Interviewer: What is the target?

Designer: A bacterial RES family NAD+ phosphorylase, or possibly one domain of it. The binder is a nanobody.

Interviewer: Here is the target's sequence: MVRRNFLQIQGVFYRSVLATNAGAVLDPPGPQSAGRYHRHGQPALYMSPLPEWSISAVSGYMREDGLARVLIPISVTDAWVLDQRNEELSLRMGINPQTSNGSWREAIRSGLVPGSWVNADRARASGADGMIDCSRNIPNGWHLCLFRWNEPETPQVKVCGDPINVSLS

The nanobody starts as: QVQLVESGGGLVQAGGTLKLSCAASGSITFIIEMAWYRQAPGKQRELVASITLAGIAKYADSVKGRFTISKDNAENTLYLRMNSLKPEDTAVYYCKAFLVRGLTLGNYWGQGTQVTVSS

Predicted starting complex, target first:
Amino acid sequence: MVRRNFLQIQGVFYRSVLATNAGAVLDPPGPQSAGRYHRHGQPALYMSPLPEWSISAVSGYMREDGLARVLIPISVTDAWVLDQRNEELSLRMGINPQTSNGSWREAIRSGLVPGSWVNADRARASGADGMIDCSRNIPNGWHLCLFRWNEPETPQVKVCGDPINVSLS
Amino acid sequence: QVQLVESGGGLVQAGGTLKLSCAASGSITFIIEMAWYRQAPGKQRELVASITLAGIAKYADSVKGRFTISKDNAENTLYLRMNSLKPEDTAVYYCKAFLVRGLTLGNYWGQGTQVTVSS
């Protein structure tokens, strides 16, 4: 597949999940799940390039529920993604990175469509394997969201190390 | 280990100004959020102001317009500038940090600094 405006991503990434979910870390979300870049029923896999960035990404949930997480290293090969850090290119692709930063949970609660869903829909339609998410917490930080994996002509992902406990103190 | 050390408290007349400091030190990967809390005698500890790593500040209604939270990333120091002080601001002020240290996420507290506002 020809990748004219996508960034090639590969390497080891990290995902923090509840220990009970560790065995399903690469599974798509359940049908009742929604997130920043997926509607109910859409596949998405969220990861961070650094362990501590992964912890930061789930820190709000950990503060709310008081439940520890495990950190799972995941190798990613040959992902071609829309890089929202490149604002000019994103806008040419019909994606406004600024609208991805709004509260998607509040939008849904108000009966509105999150801007991040509109952007993800456009990225999926363009043939991207995923998107780069600009971190709202970490200066120059970013996360990876894949829309497809482990199917013909999609990125290959696999668990590449043991789960590591993320402690609460 | 992480240490938070508050300073800048003291006795001040109503209408006066104080600037509190909180120096954070130790093994810190990064700080997600820092905050000032206060506790007056016989009352529960309450949030005064918070600031995120990105610089987004929030304030309790009782201090809005009078207090300013800020941080110095180079020195890992949190500040609270308190203007137009009132006797009801009298309390022990505590620094709190929500932070990542290695693979540990947690809250850390200072020992507090006394602020006394005389009428």

Where is the site?

Designer: It spans the target's helical residues from Pro51 to Arg63, a loop from Arg136 to Pro139, and a strand and tail from Ile164 to Ser169, with Leu71 nearby. Numbering is sequential along each chain, with no antibody scheme. All structures and outcomes here are computed, and none has been measured. Each step is compared with the parent, the best design so far.

Interviewer: What does Leu105Ala do in the nanobody's CDR3?

Designer: It is predicted to destabilize the complex severely. Leu105 packs against the target's Ser59 and Met62, while its backbone hydrogen-bonds to Ser167 and Ser169. With alanine, no reliable binding pose emerges, suggesting that backbone pairing needs the larger side chain as an anchor.

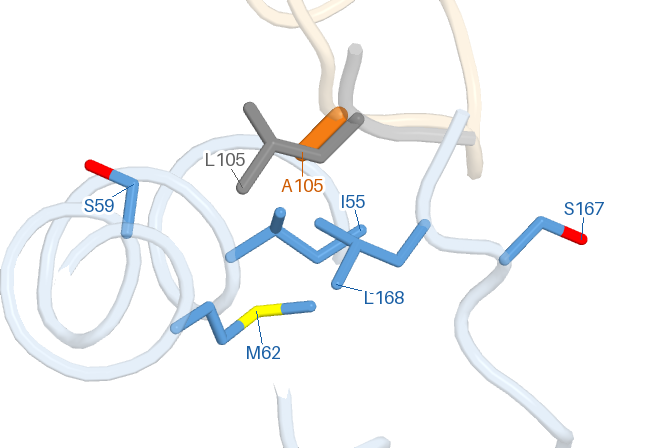
Leu105Ala near the target's Ser59, Met62 and Ser167, with the old side chain gray, the new one orange and target residues blue. Each close-up shows one of several predicted models, with close polar atoms joined by dashes; only those that persist from model to model count as bonds in the text.

Interviewer: And Phe30Tyr, in CDR1?

Designer: That is predicted to destabilize the complex. Phenylalanine rests against the target's Glu52, Ser56 and Ile138, and tyrosine loses Ser56. The added hydroxyl finds no hydrogen-bond partner on the target and may be awkward to accommodate.

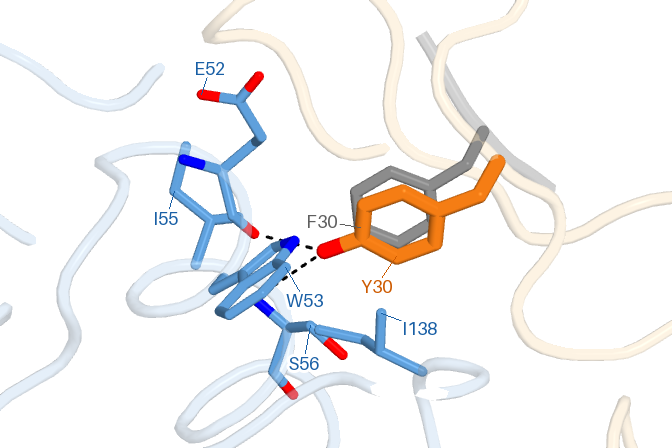
Phe30Tyr beside the target's Glu52, Ser56 and Ile138.

Interviewer: What about Ile32Tyr, in the same loop?

Designer: A large destabilization is predicted. Ile32 only grazes the target's Ser59, yet the tyrosine variant has no convincing pose. Perhaps the ring crowds the helix or reshapes CDR1.

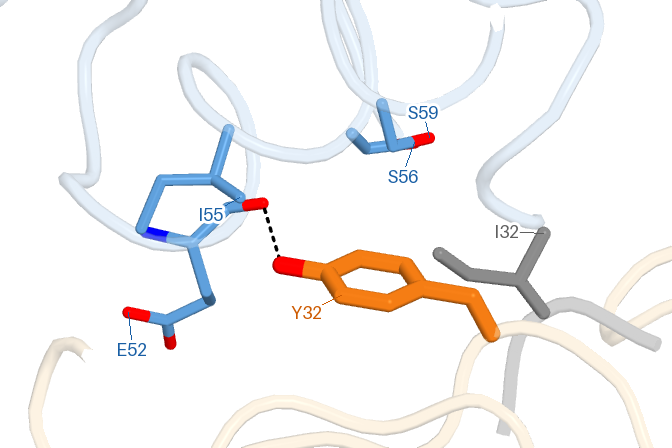
Ile32Tyr with the target's Ile55, Ser56 and Ser59.

Interviewer: How does Gly106Lys fare in CDR3?

Designer: It destabilizes the modelled complex. Glycine hardly reaches the target's Ser169, whereas lysine presses against it. The binder's Phe98 and Leu105 gain packing, but Leu103 loses its backbone hydrogen bond to the target's Ser167, and Thr104 its packing there.

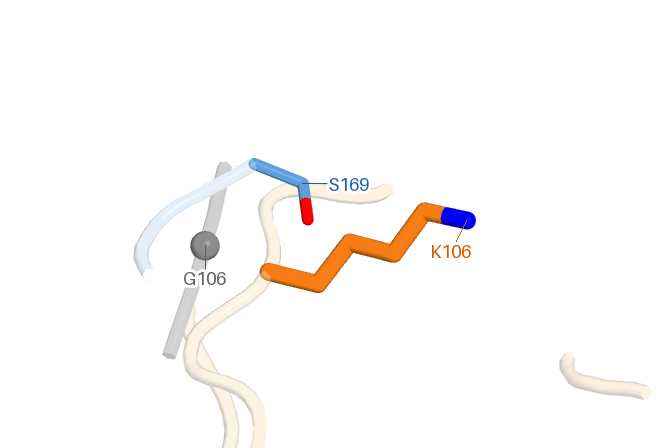
Gly106Lys next to the target's Ser169.

Interviewer: And Gly106Phe?

Designer: Destabilization is again predicted. The ring also meets the target's Ser169, and despite new contacts from the binder's Ala54 and Leu103, the same backbone bond disappears. Since charged and aromatic replacements share this loss, glycine's small size or flexibility probably helps the loop pair with the strand.

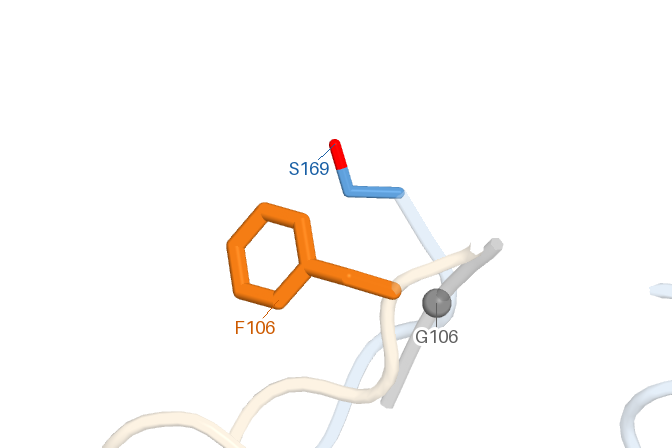
Gly106Phe next to the target's Ser169.

Interviewer: What happens with Phe98Tyr, also in CDR3?

Designer: Predicted stability is essentially unchanged. Both rings lie against the target's Ser59 and Arg63. Tyrosine adds a hydrogen bond to Ser59's backbone, which may only repay the cost of taking its hydroxyl out of water. The parent keeps phenylalanine.

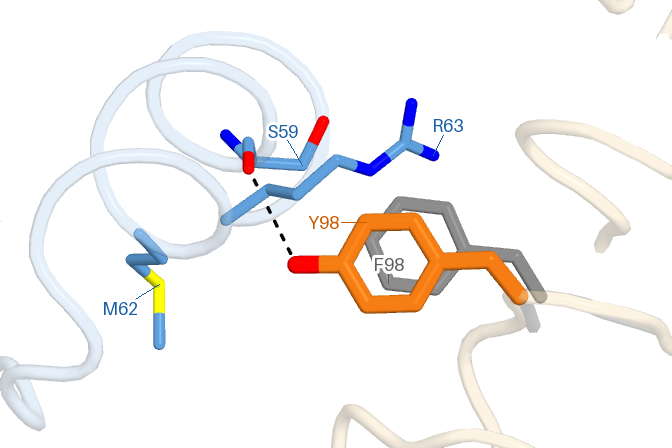
Phe98Tyr with the target's Ser59, Met62 and Arg63.

Interviewer: What of Leu103Phe, further along that loop?

Designer: It is predicted to stabilize the complex, and it enters the parent. Leucine contacts the target's Ile55, while phenylalanine reaches Leu71 and Ile164 and retains the backbone bond to Ser167. The broad ring seems to suit that hydrophobic patch. The binder's Thr104 also gains a hydrogen bond to Ser167, which may contribute.

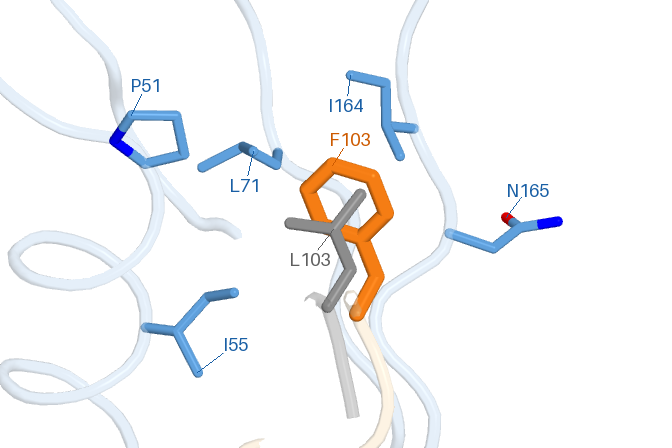
Leu103Phe among the target's Ile55, Leu71 and Ile164.

Interviewer: And Leu105Ser on that parent?

Designer: The prediction is a sharply destabilized complex. Leucine now nestles against the target's Ser59, Met62 and Leu168, and serine leaves no dependable pose. Like alanine, it is probably too small to fill that space, and it is polar besides.

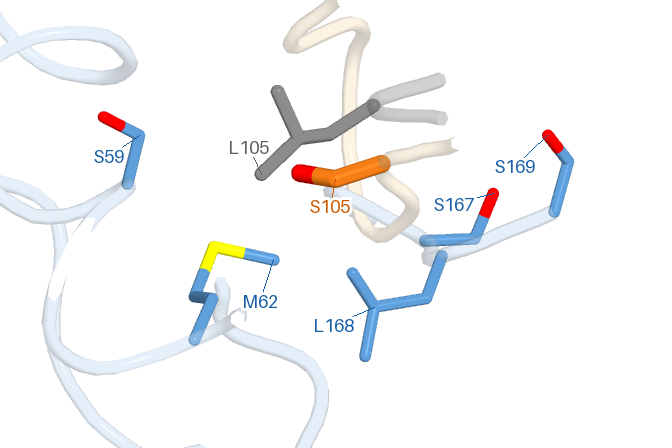
Leu105Ser, laid onto the parent's pose, with the target's Ser59, Met62 and Leu168.

Interviewer: Back in CDR1, what does Phe30Met do?

Designer: This substitution stabilizes the predicted complex and is carried forward. Methionine keeps the target's Glu52 and Ser56 but gives up Ile138, so extra contact is not the explanation. A slim, flexible chain may settle against the helix more easily than a ring.

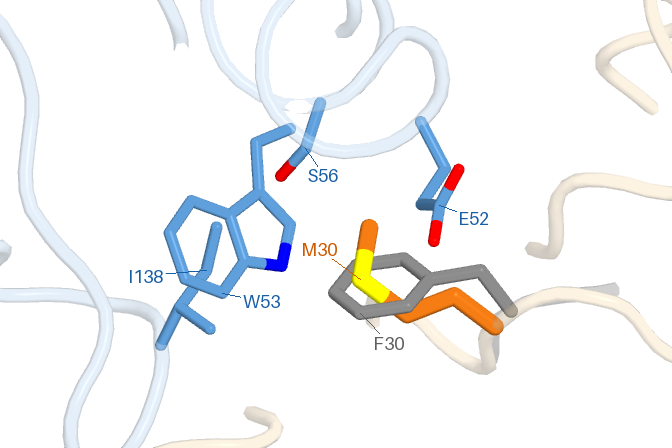
Phe30Met beside the target's Glu52, Ser56 and Ile138.

Interviewer: How about Phe98Leu in CDR3?

Designer: Leucine is predicted to destabilize the complex, so Phe98 stays. The contact with the target's Arg63 survives, but that with Ser59 goes. Given tyrosine's result, an aromatic ring appears useful for spanning both.

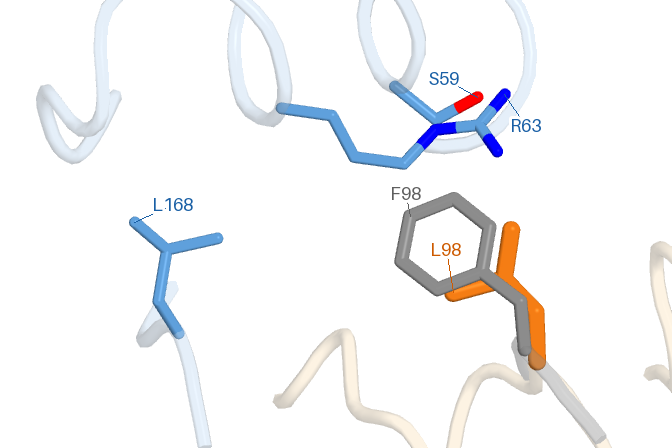
Phe98Leu with the target's Ser59, Arg63 and Leu168.

Interviewer: And Thr29Lys in CDR1?

Designer: It makes little difference to predicted stability and is not kept. Threonine leans on the target's Glu52, while lysine only brushes it. Despite their opposite charges, no salt bridge forms.

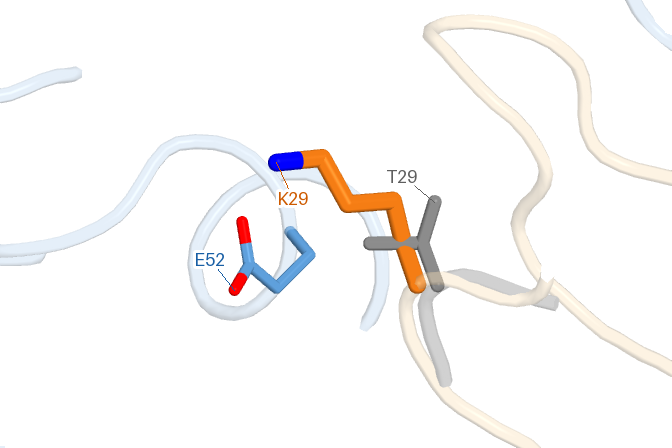
Thr29Lys near the target's Glu52.

Interviewer: What follows from Met30Tyr?

Designer: It is predicted to destabilize the complex greatly. Tyrosine keeps methionine's contacts with the target's Glu52 and Ser56 and adds Ile138, so the contacts do not explain the drop. Still, it has now trailed both phenylalanine and methionine, suggesting that a bulky ring with a polar tip fits poorly.

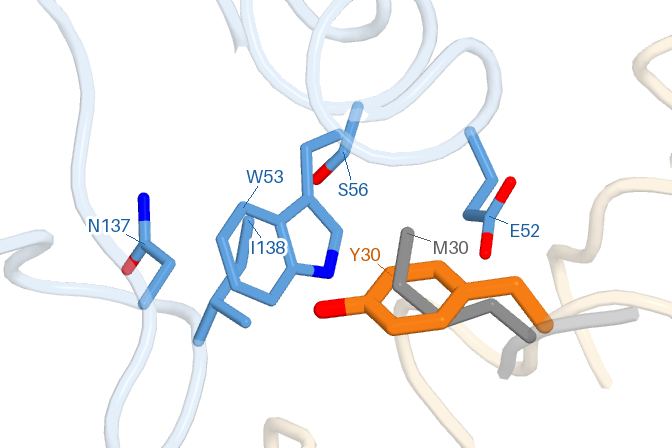
Met30Tyr beside the target's Glu52, Ser56 and Ile138.

Interviewer: Over in CDR2, what about Ala54Gly?

Designer: The modelled complex is about as stable as before. Alanine's packing against the target's Asn137 gives way to a backbone hydrogen bond with the same residue, apparently an even trade. Alanine remains.

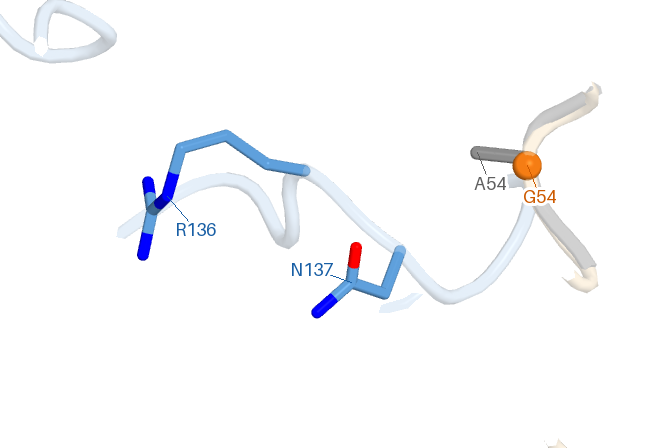
Ala54Gly by the target's Arg136 and Asn137.

Interviewer: And Val100Ile in CDR3?

Designer: Isoleucine is predicted to stabilize the complex and joins the parent. Valine touches the target's Ile55, whereas isoleucine also reaches Glu52 and Ser56. Its extra carbon probably fills space along the helix while preserving valine's branched, hydrophobic character.

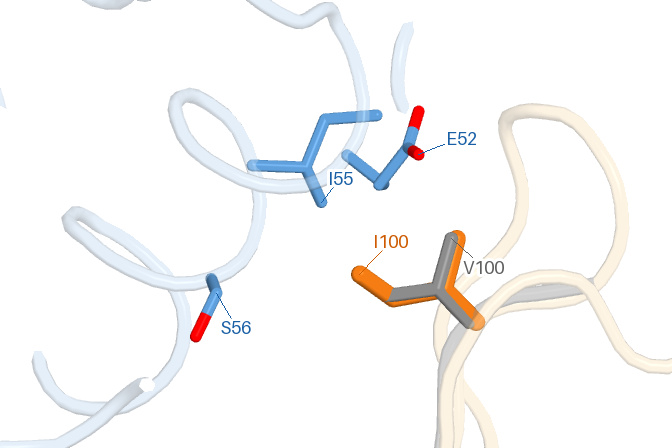
Val100Ile against the target's Glu52, Ile55 and Ser56.

Interviewer: What does Leu53Phe do in CDR2?

Designer: No real change in stability is predicted, and leucine stays. Both side chains sit on the target's Ile138 and Pro139, so the ring's extra bulk seems to add little.

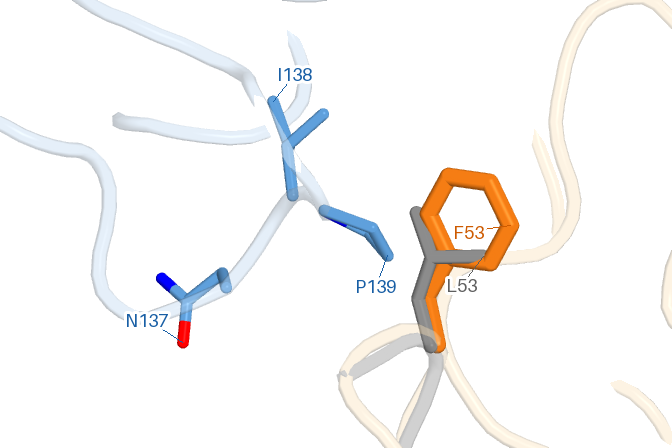
Leu53Phe with the target's Asn137, Ile138 and Pro139.

Interviewer: And Ala54Gly, now with Ile100 present?

Designer: Once more the predicted effect is neutral. Here alanine already makes the backbone bond to the target's Asn137, and glycine preserves it while losing the packing. The methyl group looks dispensable, though the parent retains it.

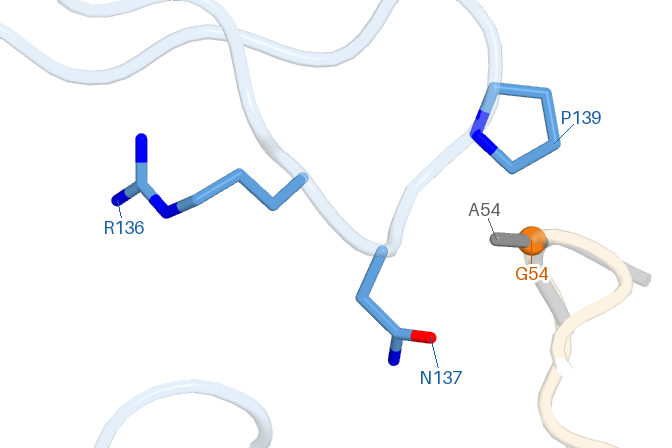
Ala54Gly by the target's Arg136, Asn137 and Pro139.

Interviewer: How does Thr29Val fare in CDR1?

Designer: It leaves computed stability much the same and is not adopted. Valine rests on the target's Glu52 as threonine does, with small shifts in CDR3 packing. Together with lysine's result, this suggests a tolerant position.

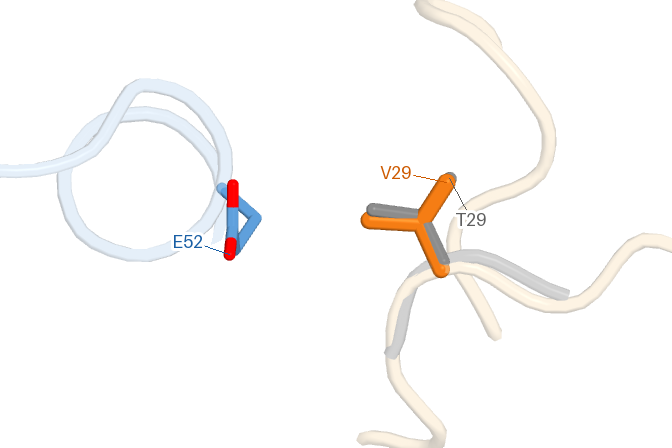
Thr29Val near the target's Glu52.

Interviewer: And Leu105Phe in CDR3?

Designer: That is predicted to destabilize the complex heavily. The ring keeps leucine's backbone bonds and gains packing on the target's Val166 and Ser167, but loses Ile55. The binder also loses Glu33's salt bridge to the target's Arg63 and Thr104's hydrogen bond to Ser167. Smaller and larger replacements both fare badly, so this space seems sized for leucine.

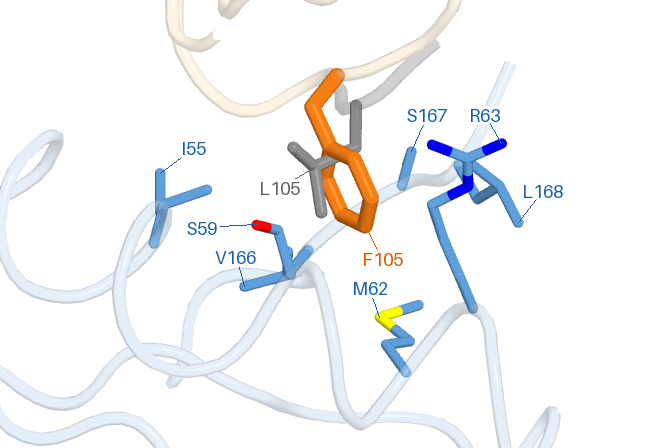
Leu105Phe among the target's Ile55, Ser59, Met62, Val166 and Leu168.

Interviewer: Which design comes out best overall?

Designer: The one carrying Phe30Met/Val100Ile/Leu103Phe. It is predicted to form a far more stable complex than the starting nanobody, with a confidently modelled interface. Its sequence is: QVQLVESGGGLVQAGGTLKLSCAASGSITMIIEMAWYRQAPGKQRELVASITLAGIAKYADSVKGRFTISKDNAENTLYLRMNSLKPEDTAVYYCKAFLIRGFTLGNYWGQGTQVTVSS

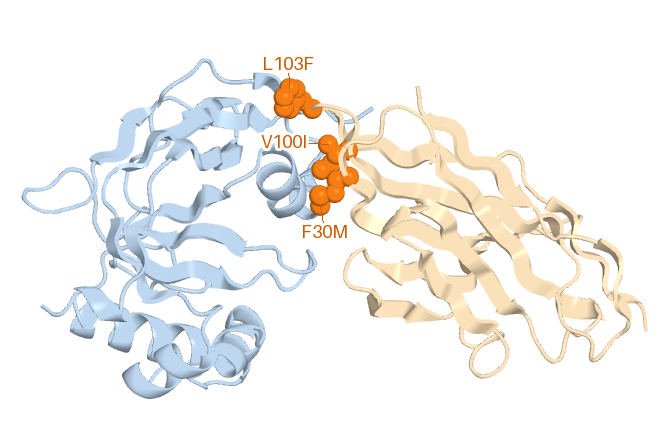
The whole final complex, with the target pale blue, the binder pale orange and the side chains that differ from the start as orange spheres.

Interviewer: So what does this target want from a binder?

Designer: The predictions favor a CDR3 that pairs its backbone with the target's Ser167 and Ser169, supported by well-fitted hydrophobic side chains. That means leucine at binder position 105, between the target's helix and Leu168, phenylalanine at 103 against Leu71 and Ile164, and isoleucine at 100 along the helix. An aromatic ring at 98 covers the target's Ser59 and Arg63, and flexible methionine at 30 suits Glu52 and Ser56.

The binder's Glu33 salt bridge and Thr104 hydrogen bond are part of the modelled interface, though neither position is varied. Binder positions 29, 53 and 54 tolerate the alternatives tried. The predictions argue against shrinking or enlarging Leu105, putting tyrosine at 30 or 32, losing the ring at 98, and replacing Gly106 with a bulky residue.